The nanobody covered a largely helical surface of the diadenosine tetraphosphate (Ap4A) HIT family hydrolase from Marinomonas, where leucine and phenylalanine side chains lay among charged residues, with loops along the edge. All structures and binding outcomes described here came from computation, and none was measured.

Target sequence: MFELDAVLQKDSVLIGDLKLCQVRLINNRNAPWVILVPKRAYVEEIHQLDHSDRIQLMAESCLMAETMQDLFSPDKLNVAAIGNKVRQLHLHHVARFEADECWPEPVWGKISSKHYSDQELADILQKFKRLLGDELIEPCNG

Starting nanobody: QVQLQESGGGLVQAGGSLRLSCAASGSMSKEPVNGWYRQAPGKQREFVAISARTSGDVAGSVKGRFTISRDNAKNTVYLQMNSLEPEDTAVYYCNVLGRGKIYWGQGTQVTVSA

Here is the predicted structure of the unmutated complex.
């Protein structure tokens, strides 16, 4: 049974569900940062997904990258799976700007952590939900 | 200091049309302007539309009447408002959420008379 890791739940806010992944916003206003968490139990690495899920993960990652490019116009996107602290597979997507806090370094260990305000959070979540639109699925309950 | 500027508001009779624009300038000229909100007197600010670089959406309450477009070269977003109703009377704001910070324009007043 799939269960989201407690650290991921604490450090992020749900945007919604795609076919394979739960989409979550990392709660750090210093960088637009989204994770995709494949809804599969006991998966820690991409190669542990079956073949169709690997293809689906890449499709959802590209969808996320397109959405973030569209919304933020970053100078670069960084996409990585880094599971040294949280072993559950989660694929990071980070919008990077040459003016950001730690360019050209990866953000891990290099940027300050600061939560979004409630207003900022409501705005960014609304924008992601609107842009993802029909790709977000609703629970099967009526 | 506000670096987003809305324009195109005004007084119009019900059934009329207005076109709002929002342009970013100065340090914000590269930040994509991508949200429209409105606030009527005594009410909470509400979502109206989003325009990302290649896509967009409008709130259900204005669907079919409002359309959104943008000129990416000018970093300018337009809100075409047709079939205006008195209930559309509000201050309309554009915003951007750049690098984790919200920036709002000063707003433009839209007044729809019966």
């Amino acid at each position: 049974m799939f269960e989201l890791d407690a650290v991921l739940q604490k450090d992020s806010v749900l945007i919604g569900d795609l076919k394979l992944c739960q989409v979550r916003l990392i709660n750090n206003r210093n960088a637009p940062w989204v994770i995709l968490v494949p809804k599969r139990a006991y998966v820690e690495e991409i190669h542990q997904l079956d073949h169709s899920d690997r293809i689906q993960l890449m499709a959802e990652s590209c969808l996320m990258a397109e959405t973030m490019q569209d919304l933020f116009s970053p100078d670069k996107l960084n996409v990585a799976a880094i599971g040294n602290k949280v072993r559950q597979l989660h694929l990071h997507h980070v919008a990077r700007f040459e003016a950001d806090e730690c360019w050209p370094e990866p953000v891990w260990g290099k940027i300050s952590s600061k939560h979004y305000s409630d207003q900022e959070l409501a705005d960014i979540l609304q924008k992601f939900k609107r842009l993802l639109g029909d790709e977000l699925i609703e629970p099967c309950n009526g | 200091q506000v670096q987003l500027q809305e324009s195109g508001g005004g007084l119009v009779q019900a059934g009329g049309s207005l076109r709002l624009s929002c342009a970013a300038s100065g340090s914000m000229s590269k930040e994509p302007v991508n949200g429209w909100y409105r606030q009527a007197p005594g009410k909470q600010r509400e979502f109206v539309a989003i325009s990302a670089r290649t896509s967009g959406d409008v709130a259900g309450s204005v669907k079919g009447r409002f359309t959104i477009s943008r000129d990416n070269a000018k970093n300018t977003v337009y809100l075409q408002m047709n079939s205006l109703e008195p209930e559309d009377t509000a201050v309309y704001y554009c915003n951007v959420l750049g690098r984790g910070k919200i920036y709002w324009g000063q707003g433009t007043q839209v007044t729809v008379s019966a």

Residues were numbered sequentially along each chain, not by an antibody scheme. The binder's CDR1 lay against target L71, F72 and S73, its CDR2 spanned target D70, R130 and L131, and its CDR3 reached target F97, D123 and K127. Each trial mutated the best design so far, called the parent sequence, and was compared with it.

Trial 1 made the mutations P32K/S55N/D57Y. Binder P32 had rested on target F72 and S73, S55 had hydrogen-bonded to target D70, and D57 had formed a salt bridge with target R130. The variant came out far behind in the prediction, with no reliable pose. Losing the salt bridge or the proline's rigidity may have hurt, but the mutations were not separated.

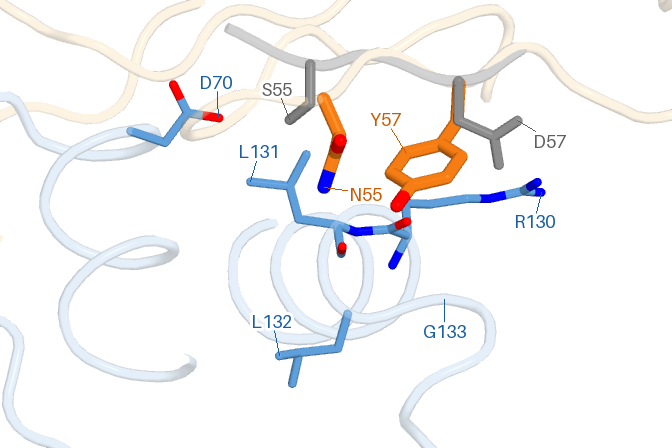
D57Y and S55N laid onto the parent's pose near target D70, R130 and L131, with old side chains gray, new ones orange and target residues blue. Dashes in these pictures mark polar contacts in a single prediction; some don't hold up in repeat predictions, and the text doesn't count them.

Trial 2 introduced V33T/T54H/I102F. Binder V33 had made no steady contact, T54 had hydrogen-bonded to target D70, and I102 had lain against target E120 and D123. The prediction put this design ahead, and it became the parent sequence. T33 hydrogen-bonded to the backbone of target L71 and touched K127, H54 kept only a backbone bond to D70, and F102 extended its reach to target Y116 and I124. Binder R99 also gained bonds to target S73 and D75. The added hydroxyl and the broader aromatic side chain plausibly helped, though neither was tested alone.

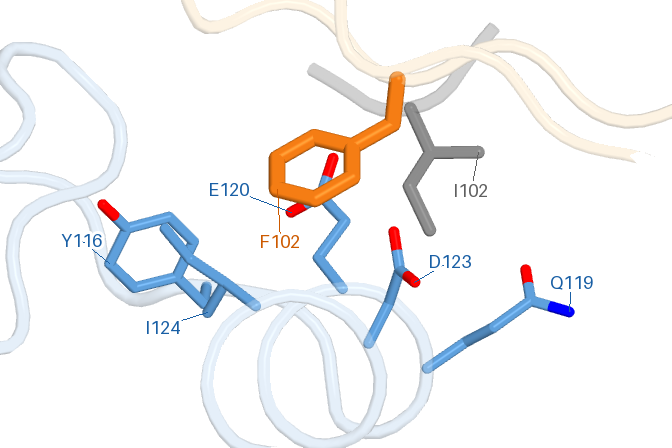
I102F beside target Y116, E120, D123 and I124.

Trial 3 combined G35P/D57G/V58D. Binder G35 had grazed target K127, while V58 had brushed target R130, the salt-bridge partner of D57. This combination fell far behind in the prediction and could not be placed with confidence. Proline may have distorted the backbone, and an acid one position along may have been no substitute for D57.

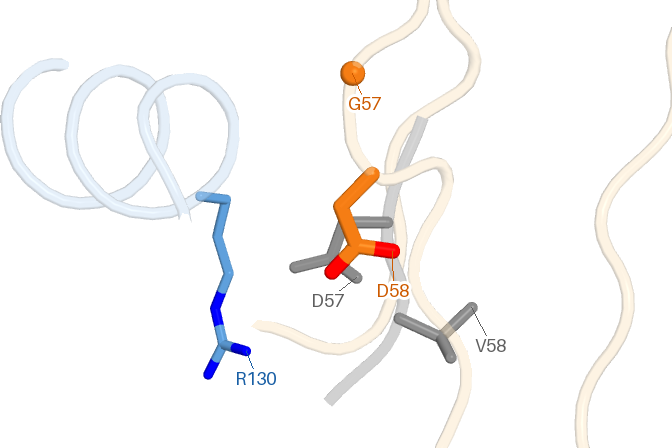
D57G and V58D overlaid on the parent's pose beside target R130.

In trial 4 the mutations were T33W/R99V. Binder T33 had sat against target L71 and K127, and R99 had engaged target S73, D75 and F97. The pair came out far behind in the prediction, leaving no dependable pose. Tryptophan was possibly too bulky for the threonine's niche, and valine could not supply the arginine's polar bonds.

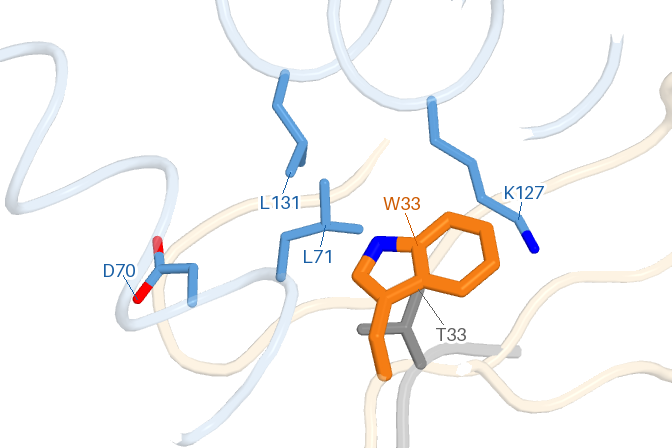
T33W among target D70, L71, K127 and L131.

Trial 5 tested G35L/A52G. Binder G35 had only skimmed target K127, whereas A52 had nestled against target D70 and L131. The prediction left the variant far behind, its placement uncertain. As with proline earlier, position 35 may have had no room for a side chain, although removing the alanine's methyl group could also have mattered.

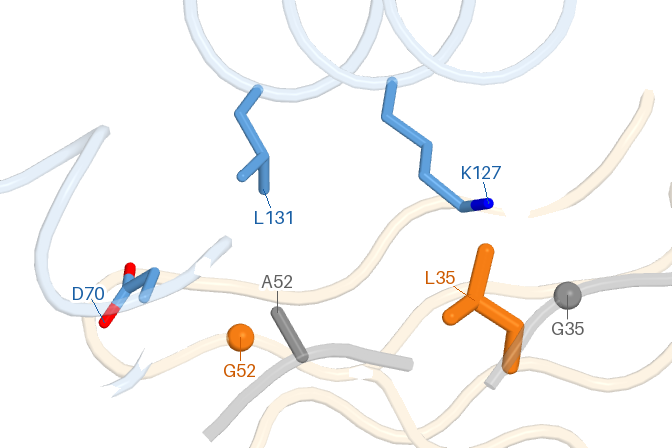
A52G and G35L near target D70, K127 and L131.

Trial 6 brought together I50D/N95L/G100L. Binder I50 had pressed against target K127 and L131, N95 had hydrogen-bonded to target D123 and K127, and G100 had lightly touched target P32, F72 and F97. The design finished far behind in the prediction, without a credible pose. A likely problem was mismatched chemistry, with a charge beside a target leucine and a hydrocarbon where hydrogen bonds had been.

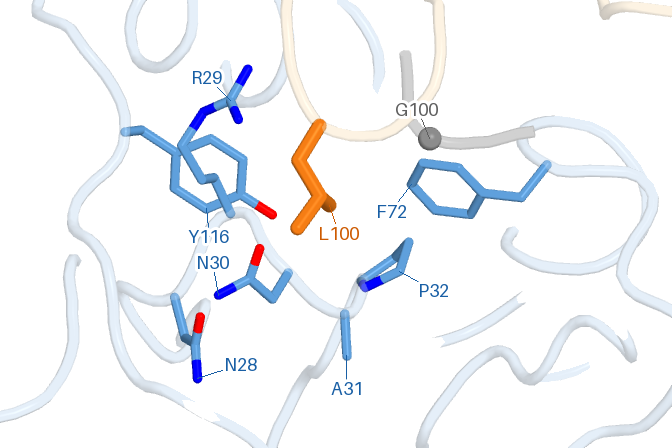
G100L laid onto the parent's pose near target R29, N30, P32 and F72.

Trial 7 made N95V alone, replacing the binder amide that bonded to target D123 and K127. It came out far behind in the prediction, and no trustworthy pose emerged. Here the loss could be assigned to a single position. Valine cannot hydrogen-bond through its side chain, so it probably left those charged target groups without a polar partner.

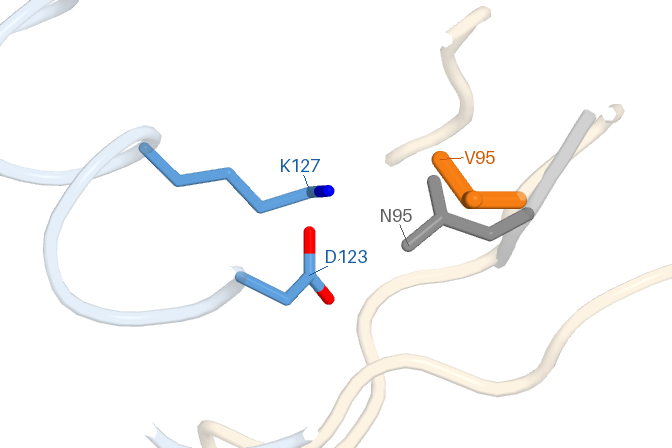
N95V overlaid on the parent's pose beside target D123 and K127.

Trial 8 made I50L in CDR2, where the isoleucine had contacted target K127 and L131. Leucine came out ahead in the prediction and was carried forward. It kept those contacts and added target R130. Since the two side chains are the same size, the different branching probably gave a better fit against L131 and the hydrocarbon stems of the lysine and arginine.

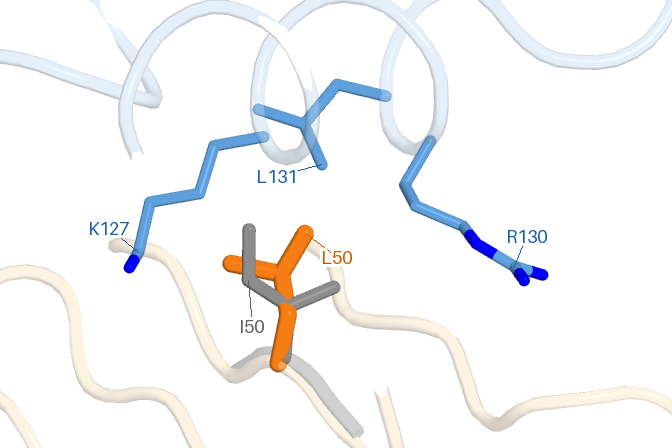
I50L against target K127, R130 and L131.

Trial 9 tried K30R, at a CDR1 lysine with no steady target contact. The prediction was about level, so the parent sequence stayed. Arginine found no lasting partner either, which probably explained the neutral result.

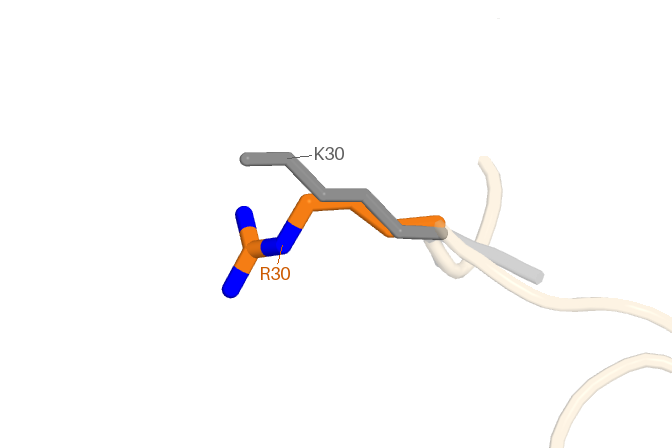
K30R, with no target residue close enough to be drawn.

Trial 10 applied E31L/H54L/D57T. Binder E31 had grazed target S73, the H54 backbone had bonded to target D70, and D57 had paired with target R130. In the prediction, the variant landed far behind. L31 made no steady contact, L54 scarcely reached D70, and T57 touched R130 without a salt bridge. Binder R53 also lost its backbone-to-backbone bond with D70, suggesting that CDR2 had loosened at both of its polar anchors.

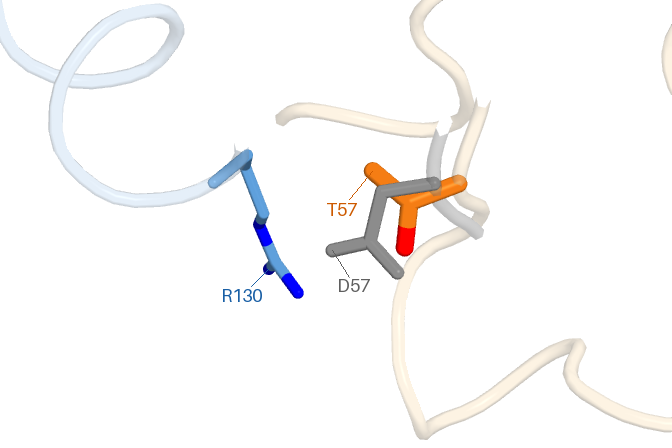
D57T next to target R130.

Trial 11 made L97G, at a CDR3 leucine that had lain against target L71, F72 and K127. This mutation came out far behind in the prediction. Glycine made no steady contact, and binder Y37 and N95 lost their hydrogen bonds to target D123, which paired with binder R45 instead. The leucine seemed both to cover a hydrophobic patch and to keep the nearby polar network aligned.

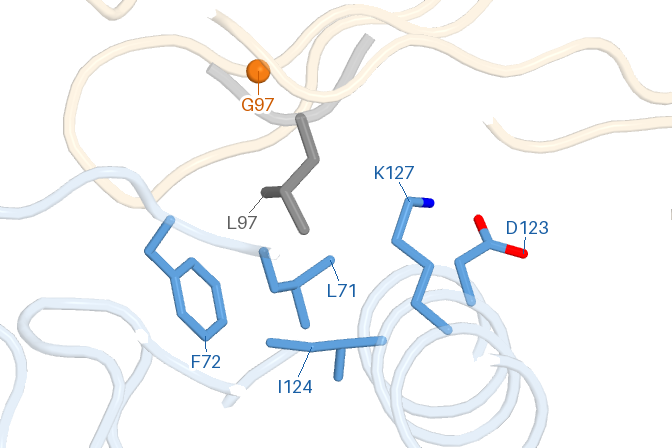
L97G among target L71, F72, D123, I124 and K127.

Trial 12 changed adjacent CDR3 residues with R99G/G100Y. R99 had bonded to the backbone of target S73, paired with D75 and leaned on F97, while G100 had only skimmed target R29, P32, F72 and F97. The pair moved ahead in the prediction and entered the parent sequence. G99 made little contact, but Y100 settled against target N30, P32 and F97. Binder E31 and W104 gained hydrogen bonds to target S73 and Q119, respectively, although L97 lost touch with target K127. The ring's packing may have outweighed the lost salt bridge, perhaps with glycine letting the loop adjust.

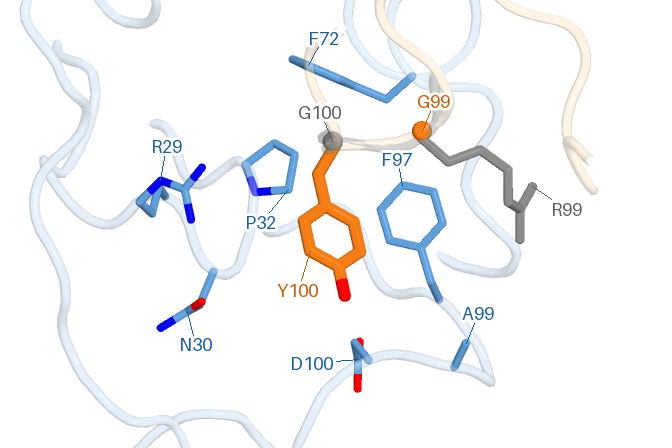
G100Y and R99G near target N30, P32, F72 and F97.

Trial 13 introduced S55R/D57Q/G99S. Binder S55 had hydrogen-bonded to target D70, D57 had paired with target R130, and G99 had brushed target F72 and F97. The prediction placed the variant behind. Binder R55 and R53 formed salt bridges with D70, Q57 bonded to the R130 backbone, and S99 rested on F97. However, the R130 salt bridge disappeared, as did backbone bonds from binder R53 and H54 to D70. The new charge pairs apparently did not repay the disturbance to CDR2.

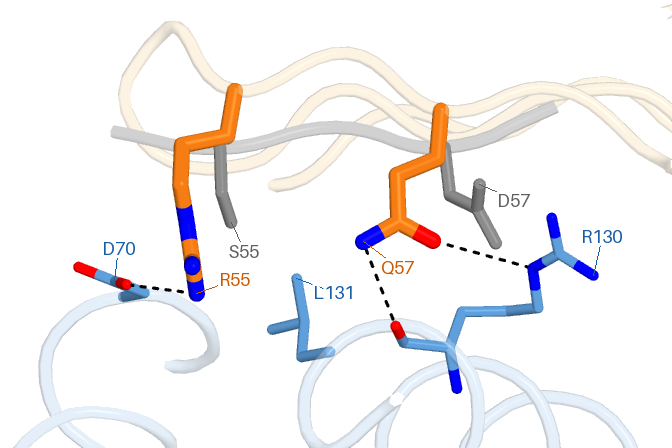
S55R and D57Q beside target D70, R130 and L131.

Trial 14 paired N95L/F102I. Binder N95 had bonded to target D123 and K127, and F102 had covered target Y116, E120, D123 and I124. The result was far behind in the prediction, with no convincing pose. Isoleucine at 102 had been compatible with a pose in the starting design, so losing the amide was the likelier cause, in line with N95V.

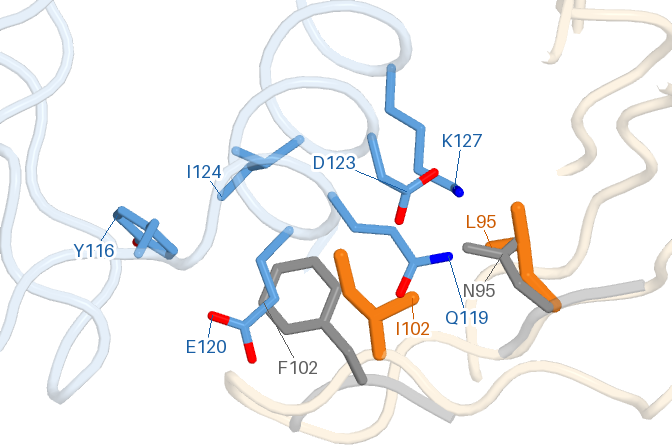
F102I and N95L laid onto the parent's pose near target Y116, D123, I124 and K127.

Trial 15 tested K30R/S55T. By now binder K30 had a salt bridge with target D75, and S55 still bonded to target D70. The design came out roughly even in the prediction and was not kept. Both interactions survived, R30 added contacts with target S73 and F97, and T55 reached target L131, while binder D57 lost its packing against target R130. The extra contacts brought no clear predicted benefit.

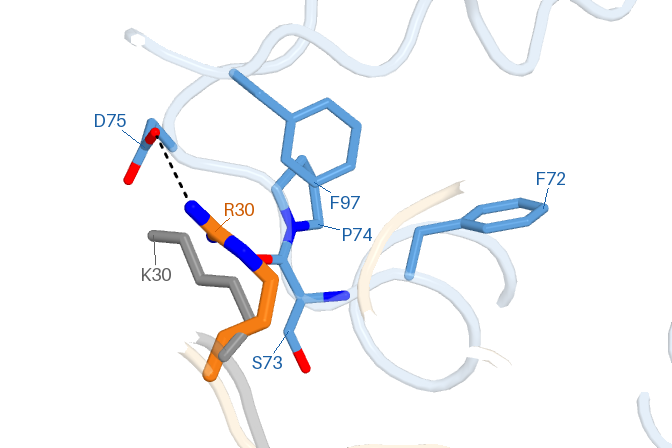
K30R beside target S73, D75 and F97.

Trial 16 made K30R/F102H, changing the binder lysine paired with target D75 and the ring lying on target Y116, E120, D123 and I124. This variant came out behind in the prediction. R30 behaved as in the previous trial, while H102 gained a hydrogen bond to D123 but lost Y116. Because earlier K30R variants had been level, the smaller, more polar histidine was probably responsible.

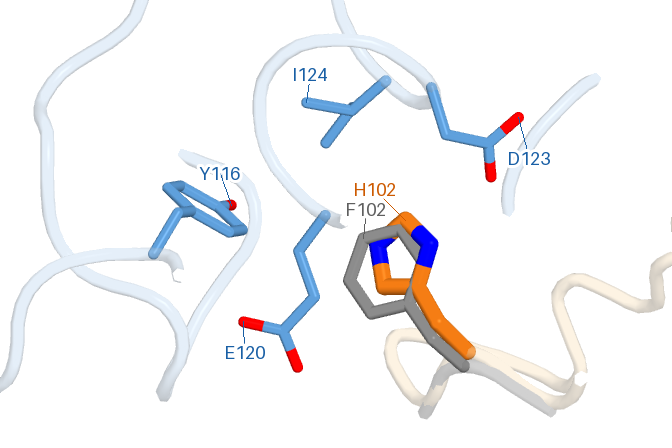
F102H against target Y116, E120, D123 and I124.

Trial 17 combined V58R/A59Y/Y100T. Binder V58 and A59 had just grazed target R130, and Y100 had rested on target N30, P32 and F97. The prediction put the variant far behind. The pose shifted, with R58 bonding to the backbone of target R130 and L131, Y59 finding no steady contact, and T100 lying on target F72. CDR1 lost its bonds to target L71, S73 and D75, though new contacts formed elsewhere. Removing the tyrosine, adding the arginine, or both may have moved the binder.

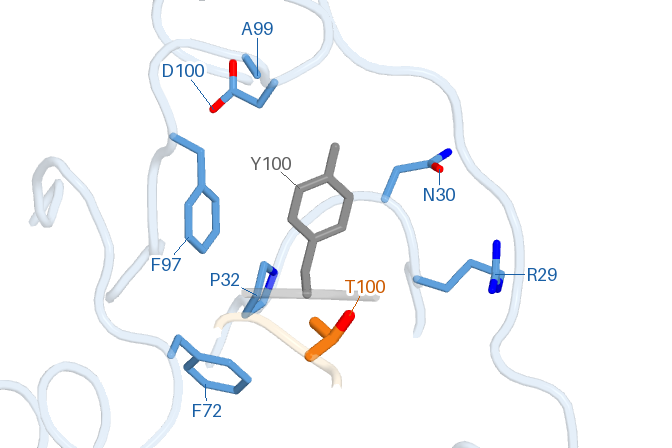
Y100T near target N30, P32, F72 and F97.

The best design was the one from trial 12, carrying V33T/I50L/T54H/R99G/G100Y/I102F. It came out far ahead of the starting nanobody in the prediction, and its interface was modelled with confidence.

Final sequence: QVQLQESGGGLVQAGGSLRLSCAASGSMSKEPTNGWYRQAPGKQREFVALSARHSGDVAGSVKGRFTISRDNAKNTVYLQMNSLEPEDTAVYYCNVLGGYKFYWGQGTQVTVSA

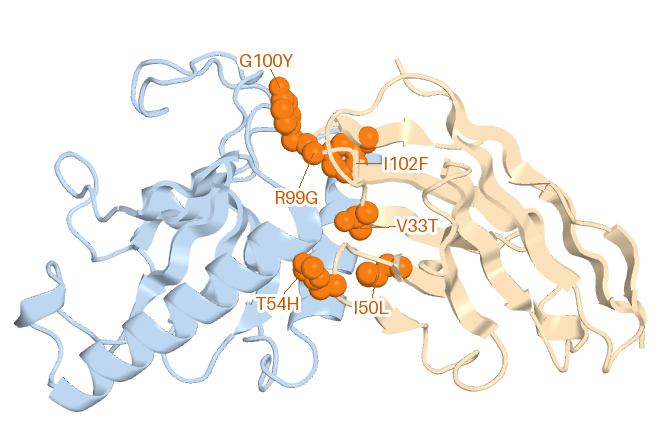
The whole final complex, with the target pale blue, the binder pale orange and side chains that differ from the start shown as orange spheres.

On this target, the predictions favored hydrophobic packing around preserved polar anchors. Single mutations gave the firmest evidence: asparagine at binder position 95 for target D123 and K127, leucine at 97 for target L71 and F72, and leucine at 50 for target K127, R130 and L131. Grouped mutations supported phenylalanine at binder position 102 against target Y116 and I124, tyrosine at 100 with glycine at 99 beside target P32 and F97, and threonine at 33 for the backbone of target L71. The predictions also favored a CDR2 backbone bonded to target D70, a small hydroxyl side chain at binder position 55, and aspartate at 57 facing target R130. Every variant lacking that aspartate fell behind, although it was never changed alone. The changes to avoid were a hydrophobic residue at binder position 95, loss of the side chain at 97 and, less certainly, bulk at 33, replacement of the glycine at 35, a charge at 50, or smaller side chains at 100 and 102.